The target was the archaeal small ribosomal subunit protein uS10.

Target sequence: MQQARVKLRSTSQEKVDDLAEEIVEIGDEYEAEISGPVPLPTKNMNITTRKAPDGEGSSTIERYEMHVHKRLIDVKDSERALRQVMRVHVPEGVDIEIELME

Starting nanobody (VHH), numbered sequentially along the chain: ELQLVESGGGLVQAGGSLTVSCAASGRTISNFLMGWSRQAPGKERELVAVINTNGLAAYADTVKGRFTISRDNAKNTLYLQMNSLKPEDTAMYYCAAEEDANPDTEYWGQGTQVTVSG

A model of the two together, with the target as the first chain:
Amino acid sequence: MQQARVKLRSTSQEKVDDLAEEIVEIGDEYEAEISGPVPLPTKNMNITTRKAPDGEGSSTIERYEMHVHKRLIDVKDSERALRQVMRVHVPEGVDIEIELME
Amino acid sequence: ELQLVESGGGLVQAGGSLTVSCAASGRTISNFLMGWSRQAPGKERELVAVINTNGLAAYADTVKGRFTISRDNAKNTLYLQMNSLKPEDTAMYYCAAEEDANPDTEYWGQGTQVTVSG
């Protein structure tokens, strides 16, 4: 029987954790063995911009940091749960990757 | 009733590429979870790829990076693009569908043979 490995990522921690919880609930409903959610290393992205002058002739450089939150969930021992995970609604701003194993 | 007919199978050399298609009729596939499964002689059928109604796809780890599933709801057709083919990809490839509203009912095609020679 194949299992599903679900990887979630987003700049929104709330959205990632909410979707991860929904996947866990699907597994529980269909009696799957759930592994995770496991937080994976956060990717930090730095964005440097030049801020428009305030009219006094100076230039300001601003640096922005974004955090990419990642979660790993394995769904095992239920083909019904696997198929229901494929039906999950993915919110805007969340990337999902699902790999079928074994 | 949904009917599924696969086509595009054939003989291809290792390292080659092939696209198999699954034409659906009787109903539209727009509300169906669609997938490809394969079965080699003496082996159990395995799920190769699946794609939901919004285009989210999942792949078996043995084909990830080499195969691409896609759907064209306007043409009522499912596709599997197979690249970097290996002899172990030799199998009968089956199209399958499961309606979102009735997930316990599965539709299957008759299959198309893909043979990869080394």

All structures and binding effects described here were computed, and none was measured.

The first design, L56W, was predicted to bind much more weakly than the starting nanobody. L56, in CDR2, had packed against I96 in a strand of the target, whereas the tryptophan variant could not be placed on the target with confidence. Both residues are hydrophobic, so the size or shape of the indole was the likely difficulty. The starting sequence remained the working design.

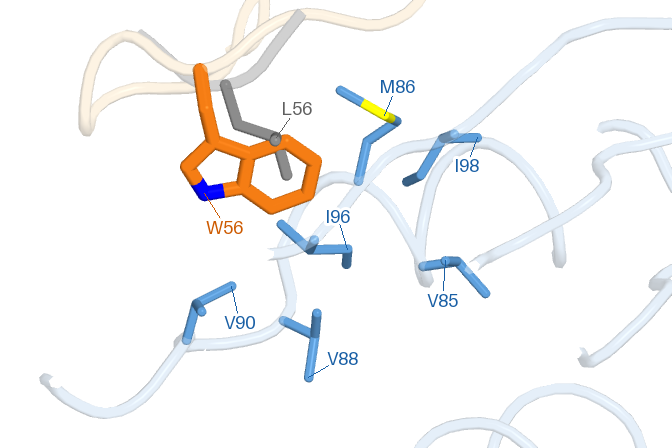
L56W with the old side chain in gray, the new one in orange, and target residues V85, M86, V88, V90, I96 and I98 in blue. Here and below, any dashes link polar atoms that lie close in one sampled model; the text follows the consensus of the predictions, so the two can differ.

T53S, also in CDR2, was predicted to stabilize the complex. The mutation removed a methyl group and retained the hydroxyl. Neither threonine nor serine made a consistent contact with the target, so the contacts did not explain the gain. T53S was carried into the working design.

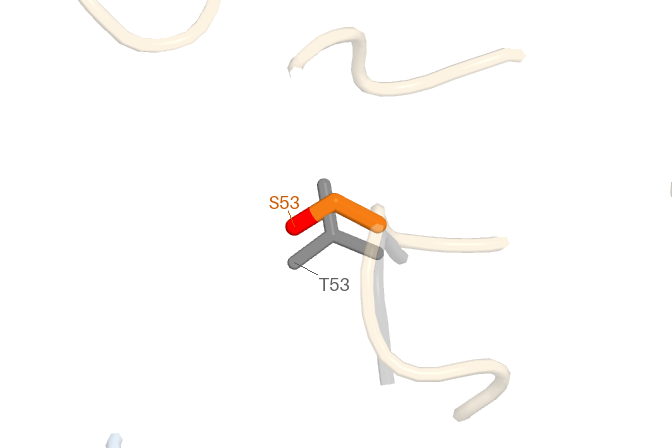
Close-up of T53S, with no target residue near enough to be drawn.

In CDR3, D100F was predicted to be strongly deleterious. Binder D100 had formed a salt bridge with R87 on a target helix, and with phenylalanine no reliable binding mode emerged. An aromatic ring can stack against arginine, but here it apparently could not replace the short carboxylate side chain. D100 was retained.

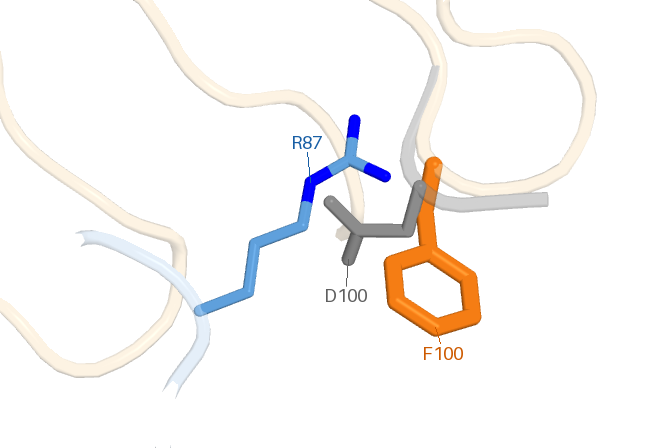
D100F beside target residue R87.

The CDR3 mutation T105I was predicted to be neutral. Neither side chain engaged the target steadily, which was consistent with tolerance of a nonpolar replacement. Binder E99 gained a backbone hydrogen bond to target R87, but this brought no evident advantage, and the mutation was not kept.

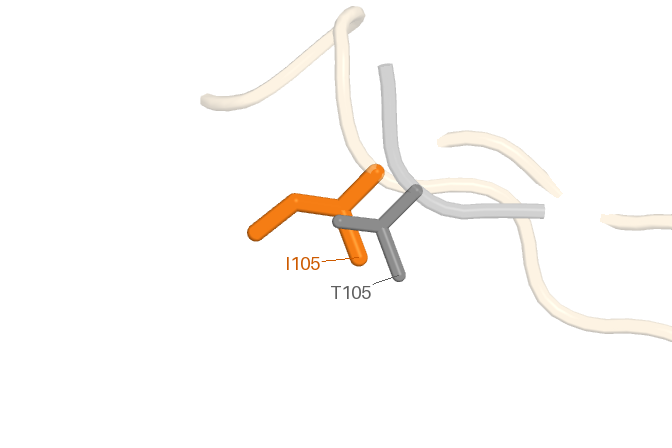
Close-up of T105I, with no target residue within drawing range.

N52I was predicted to diminish binding sharply. In the working design, this CDR2 asparagine hydrogen-bonded to the backbone of target M86; with isoleucine, the placement of the nanobody became uncertain. A hydrocarbon side chain cannot supply that bond and may have left a polar backbone group without a partner. The mutation was discarded.

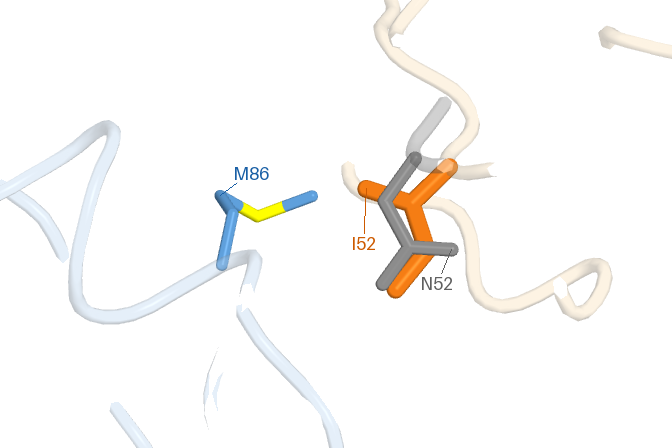
N52I shown with target residue M86.

The design carrying V50K in CDR2 was predicted to bind far more weakly and was set aside. Lysine still packed against target M86, as valine had, and binder L56 gained contact with target I98. However, binder L33 lost its packing against target R83, and binder L47 lost a backbone hydrogen bond to target Q2. The cost probably arose from placing a charge against a hydrophobic surface, together with these shifts in other contacts.

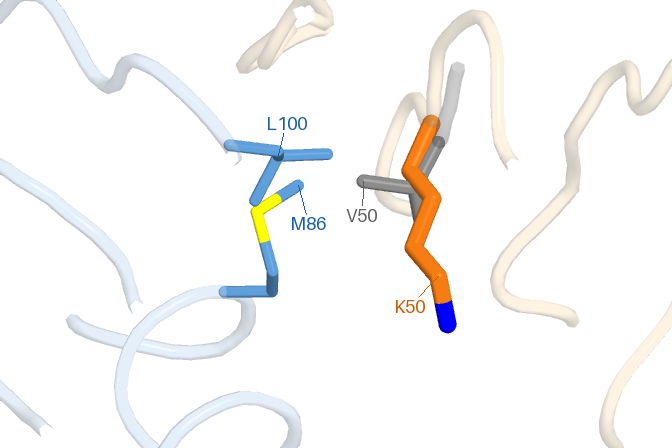
V50K with target residues M86 and L100.

N52R was predicted to destabilize the complex severely. The asparagine's hydrogen bond to the target M86 backbone gave way to a model with no dependable binding geometry. Arginine can donate hydrogen bonds, but it is charged and much longer. Together with N52I, this suggested that the site required a compact polar group at a particular distance from the backbone, and N52 stayed.

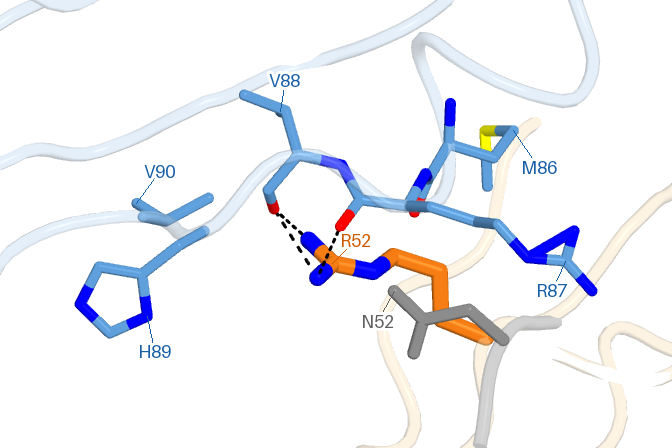
N52R with target residues M86, R87, V88, H89 and V90.

A58V, in CDR2, was predicted to be highly deleterious and was not adopted. Valine touched the same target residues as alanine, namely M86, I98 and L100. Elsewhere, binder L56 lost its packing against target I96, and the backbone hydrogen bond from binder L47 to target Q2 disappeared. A potentially repulsive approach of binder E46 to target E102 was also lost, evidently without compensating. The added methyl groups may have wedged apart closely fitting surfaces.

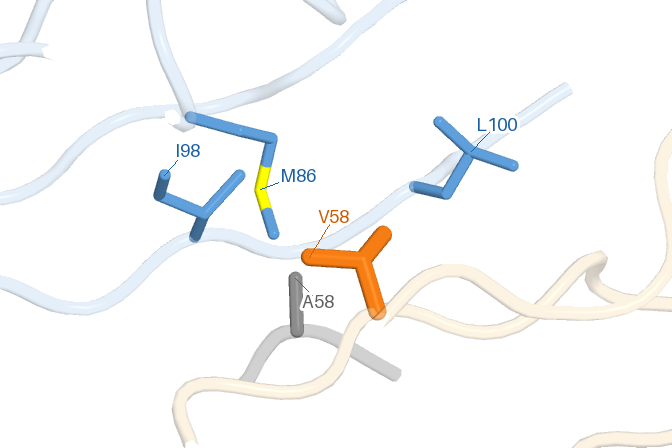
A58V among target residues M86, I98 and L100.

At the same position, A58F was predicted to diminish binding greatly. Alanine had fitted against target M86, I98 and L100, but phenylalanine yielded no trustworthy arrangement of the two chains. Although these neighbors were all nonpolar, the space where helix met strand seemed too shallow for a ring. The working design kept A58.

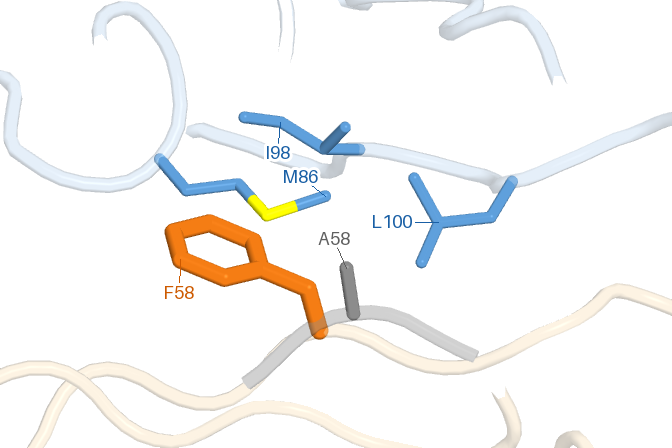
A58F with target residues M86, I98 and L100.

D100E was predicted to destabilize the complex markedly. Aspartate had paired with target R87, whereas the glutamate variant had no well-defined position on the target. Because the charge was unchanged, the result pointed to the reach and orientation of the carboxylate as important. The mutation was rejected.

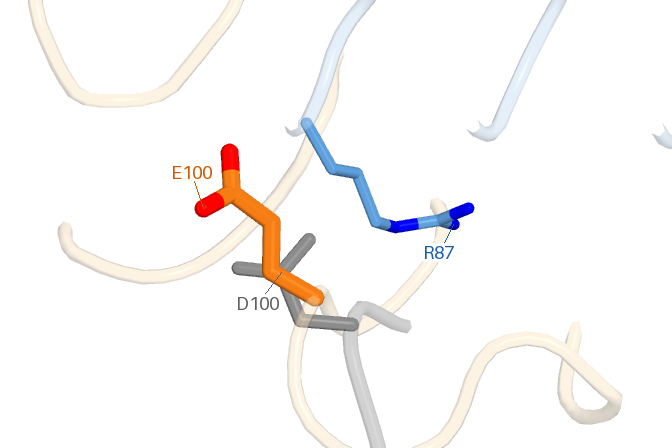
D100E next to target residue R87.

For A57Y in CDR2, binding was predicted to be essentially unchanged. Alanine and tyrosine each only grazed target M86 and I98, suggesting that this side chain had room that its neighbor at position 58 lacked. Binder L56 gained packing against target M86, and binder E99 gained a backbone hydrogen bond to target R87, without a net benefit. A57 was retained.

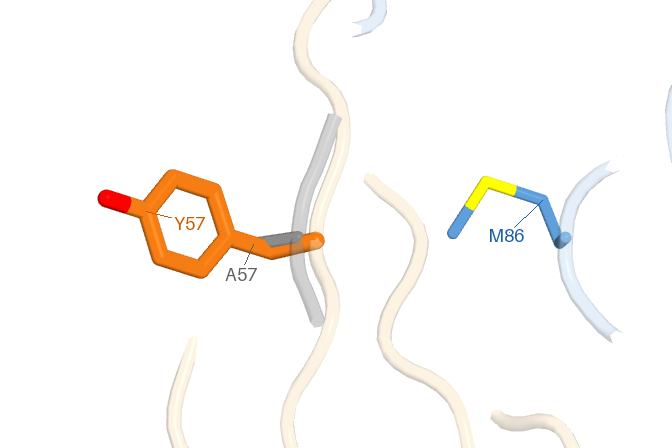
A57Y alongside target residue M86.

L56E was predicted to be strongly deleterious and was dropped. Leucine had rested against target I96, and with glutamate the complex could not be modelled confidently. A carboxylate is costly to remove from water and bury against nonpolar groups. Taken with L56W, the result suggested a preference for a medium-sized aliphatic side chain.

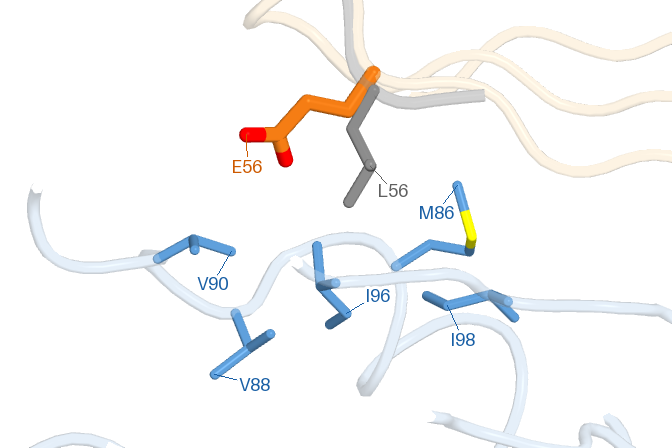
L56E with target residues M86, V88, V90, I96 and I98.

V50I was predicted to boost binding. Isoleucine packed against target M86 just as valine had, and no contacts changed elsewhere. Its additional carbon plausibly filled the hydrophobic space more completely while preserving β-branching and avoiding the charge introduced by V50K. The working design now carried T53S+V50I.

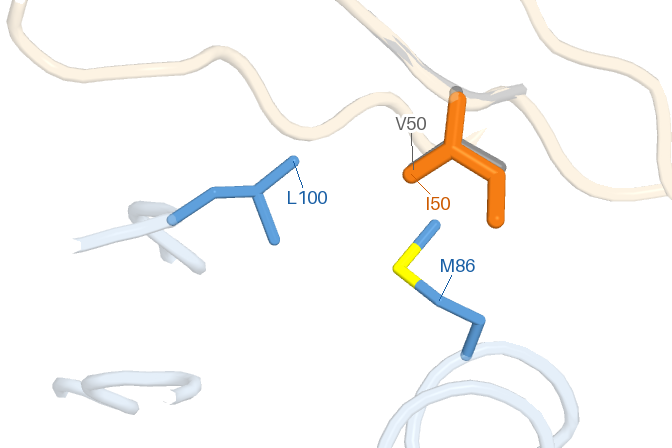
V50I with target residues M86 and L100.

On this new background, D100E was again predicted to diminish binding greatly. This time a bound arrangement was obtained, in which glutamate lay against target R87 but did not form the salt bridge made by aspartate. This supported the inference that an extra methylene displaced the carboxylate from a favorable pairing geometry. D100 stayed in place.

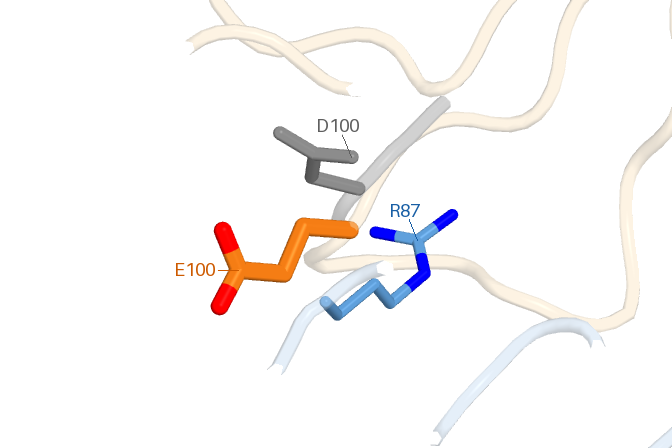
Close-up of D100E and target residue R87.

The CDR2 mutation Y59R was predicted to be neutral and was not carried forward. Both residues formed a backbone-to-backbone hydrogen bond with target L100, an interaction that needs no particular side chain, which probably explained the tolerance. Meanwhile, binder framework residue K64 switched its salt bridge from target E97 to target E99, exchanging one acidic partner for another.

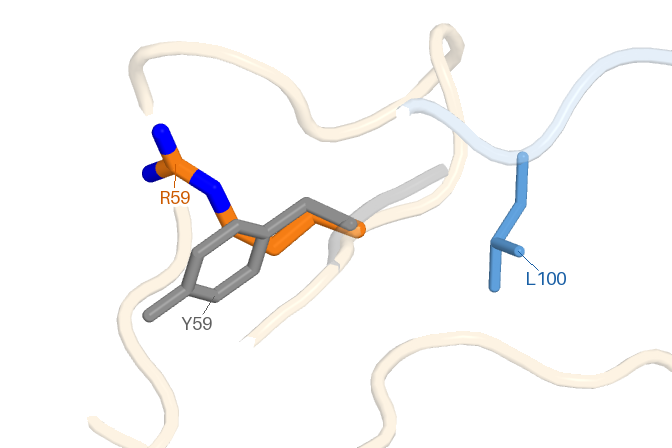
Y59R beside target residue L100.

With L33W in CDR1, the nanobody was predicted to bind much more weakly. Leucine had packed against R83, M86 and R87 along the target helix, whereas tryptophan gave no convincing binding mode. The rigid indole was probably too large for a site bounded by methionine and the arginine side chains. L33 was kept.

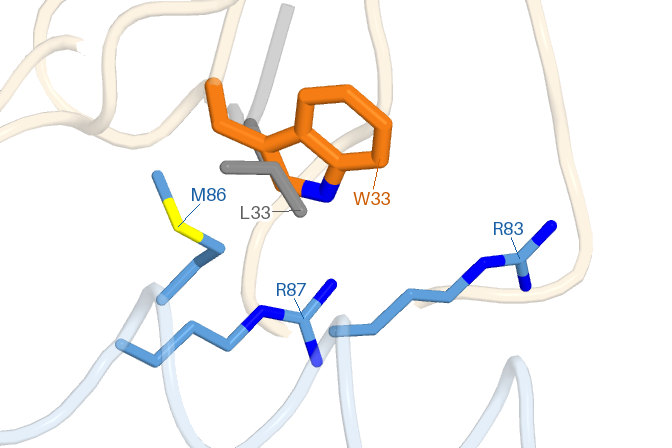
L33W with target residues R83, M86 and R87.

A58W was predicted to destabilize the complex severely and was discarded. In place of alanine's packing against target M86, I98 and L100, there was no reliably modelled interface. Valine, phenylalanine and tryptophan had now all fared poorly here, making a tight limit on size the simplest interpretation.

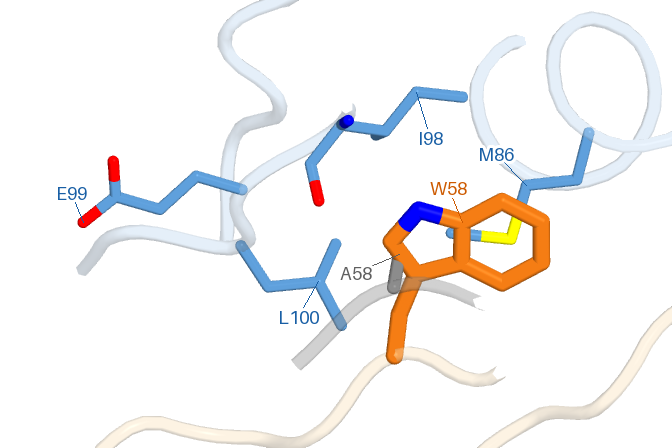
A58W with target residues M86, I98, E99 and L100.

E106L, in CDR3, was predicted to be beneficial. Glutamate had formed a salt bridge with target R83, and leucine packed against the same residue instead. Arginine offers an aliphatic stem as well as a charged tip, and binder E98 already paired with R83. Nonpolar packing may therefore have been worth more than another carboxylate that had to shed water. The mutation joined the working design.

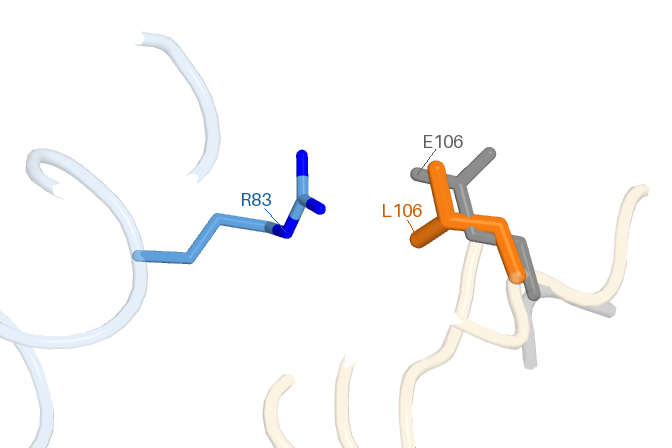
E106L next to target residue R83.

The best design overall was V50I+T53S+E106L, which had a confidently modelled interface and was predicted to bind much more tightly than the starting nanobody.

Final sequence: ELQLVESGGGLVQAGGSLTVSCAASGRTISNFLMGWSRQAPGKERELVAIINSNGLAAYADTVKGRFTISRDNAKNTLYLQMNSLKPEDTAMYYCAAEEDANPDTLYWGQGTQVTVSG

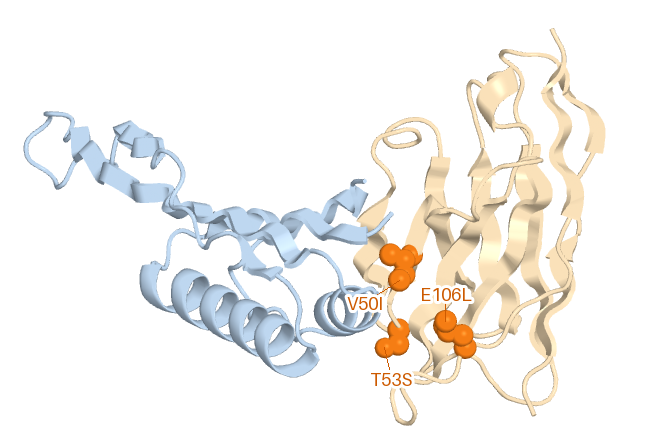
The whole final complex, with the target in pale blue, the binder in pale orange, and the side chains changed by V50I+T53S+E106L as orange spheres.

Taken together, the predictions favored a binder that fitted closely against the hydrophobic surface formed by target M86, I96, I98 and L100. This meant leucine at binder positions 33 and 56, isoleucine in preference to valine at 50, and a side chain as small as alanine at 58, with framework L47 also packing against target L100. Hydrogen bonds to the target backbone accompanied this packing: binder N52, favored as a short amide, engaged M86, and the main chain of binder Y59 and D61 engaged L100. Serine was preferred to threonine at binder position 53 for reasons the contacts did not reveal.

Along the target's basic helix, the predictions favored a mixture of well-placed acids and nonpolar packing. Binder position 100 called for aspartate opposite target R87, while 106 did better with leucine against target R83. In the final model, binder E98 paired with target R83 and R87, and binder D104 with target R80 and R83, although neither position was varied. The mutations tried at binder positions 57, 59 and 105 made little difference. The changes to avoid, according to the predictions, were large aromatic residues at 33, 56 or 58, even valine at 58, lysine at 50 or glutamate at 56 against the hydrophobic surface, and replacement of N52 or D100, including the seemingly conservative D100E.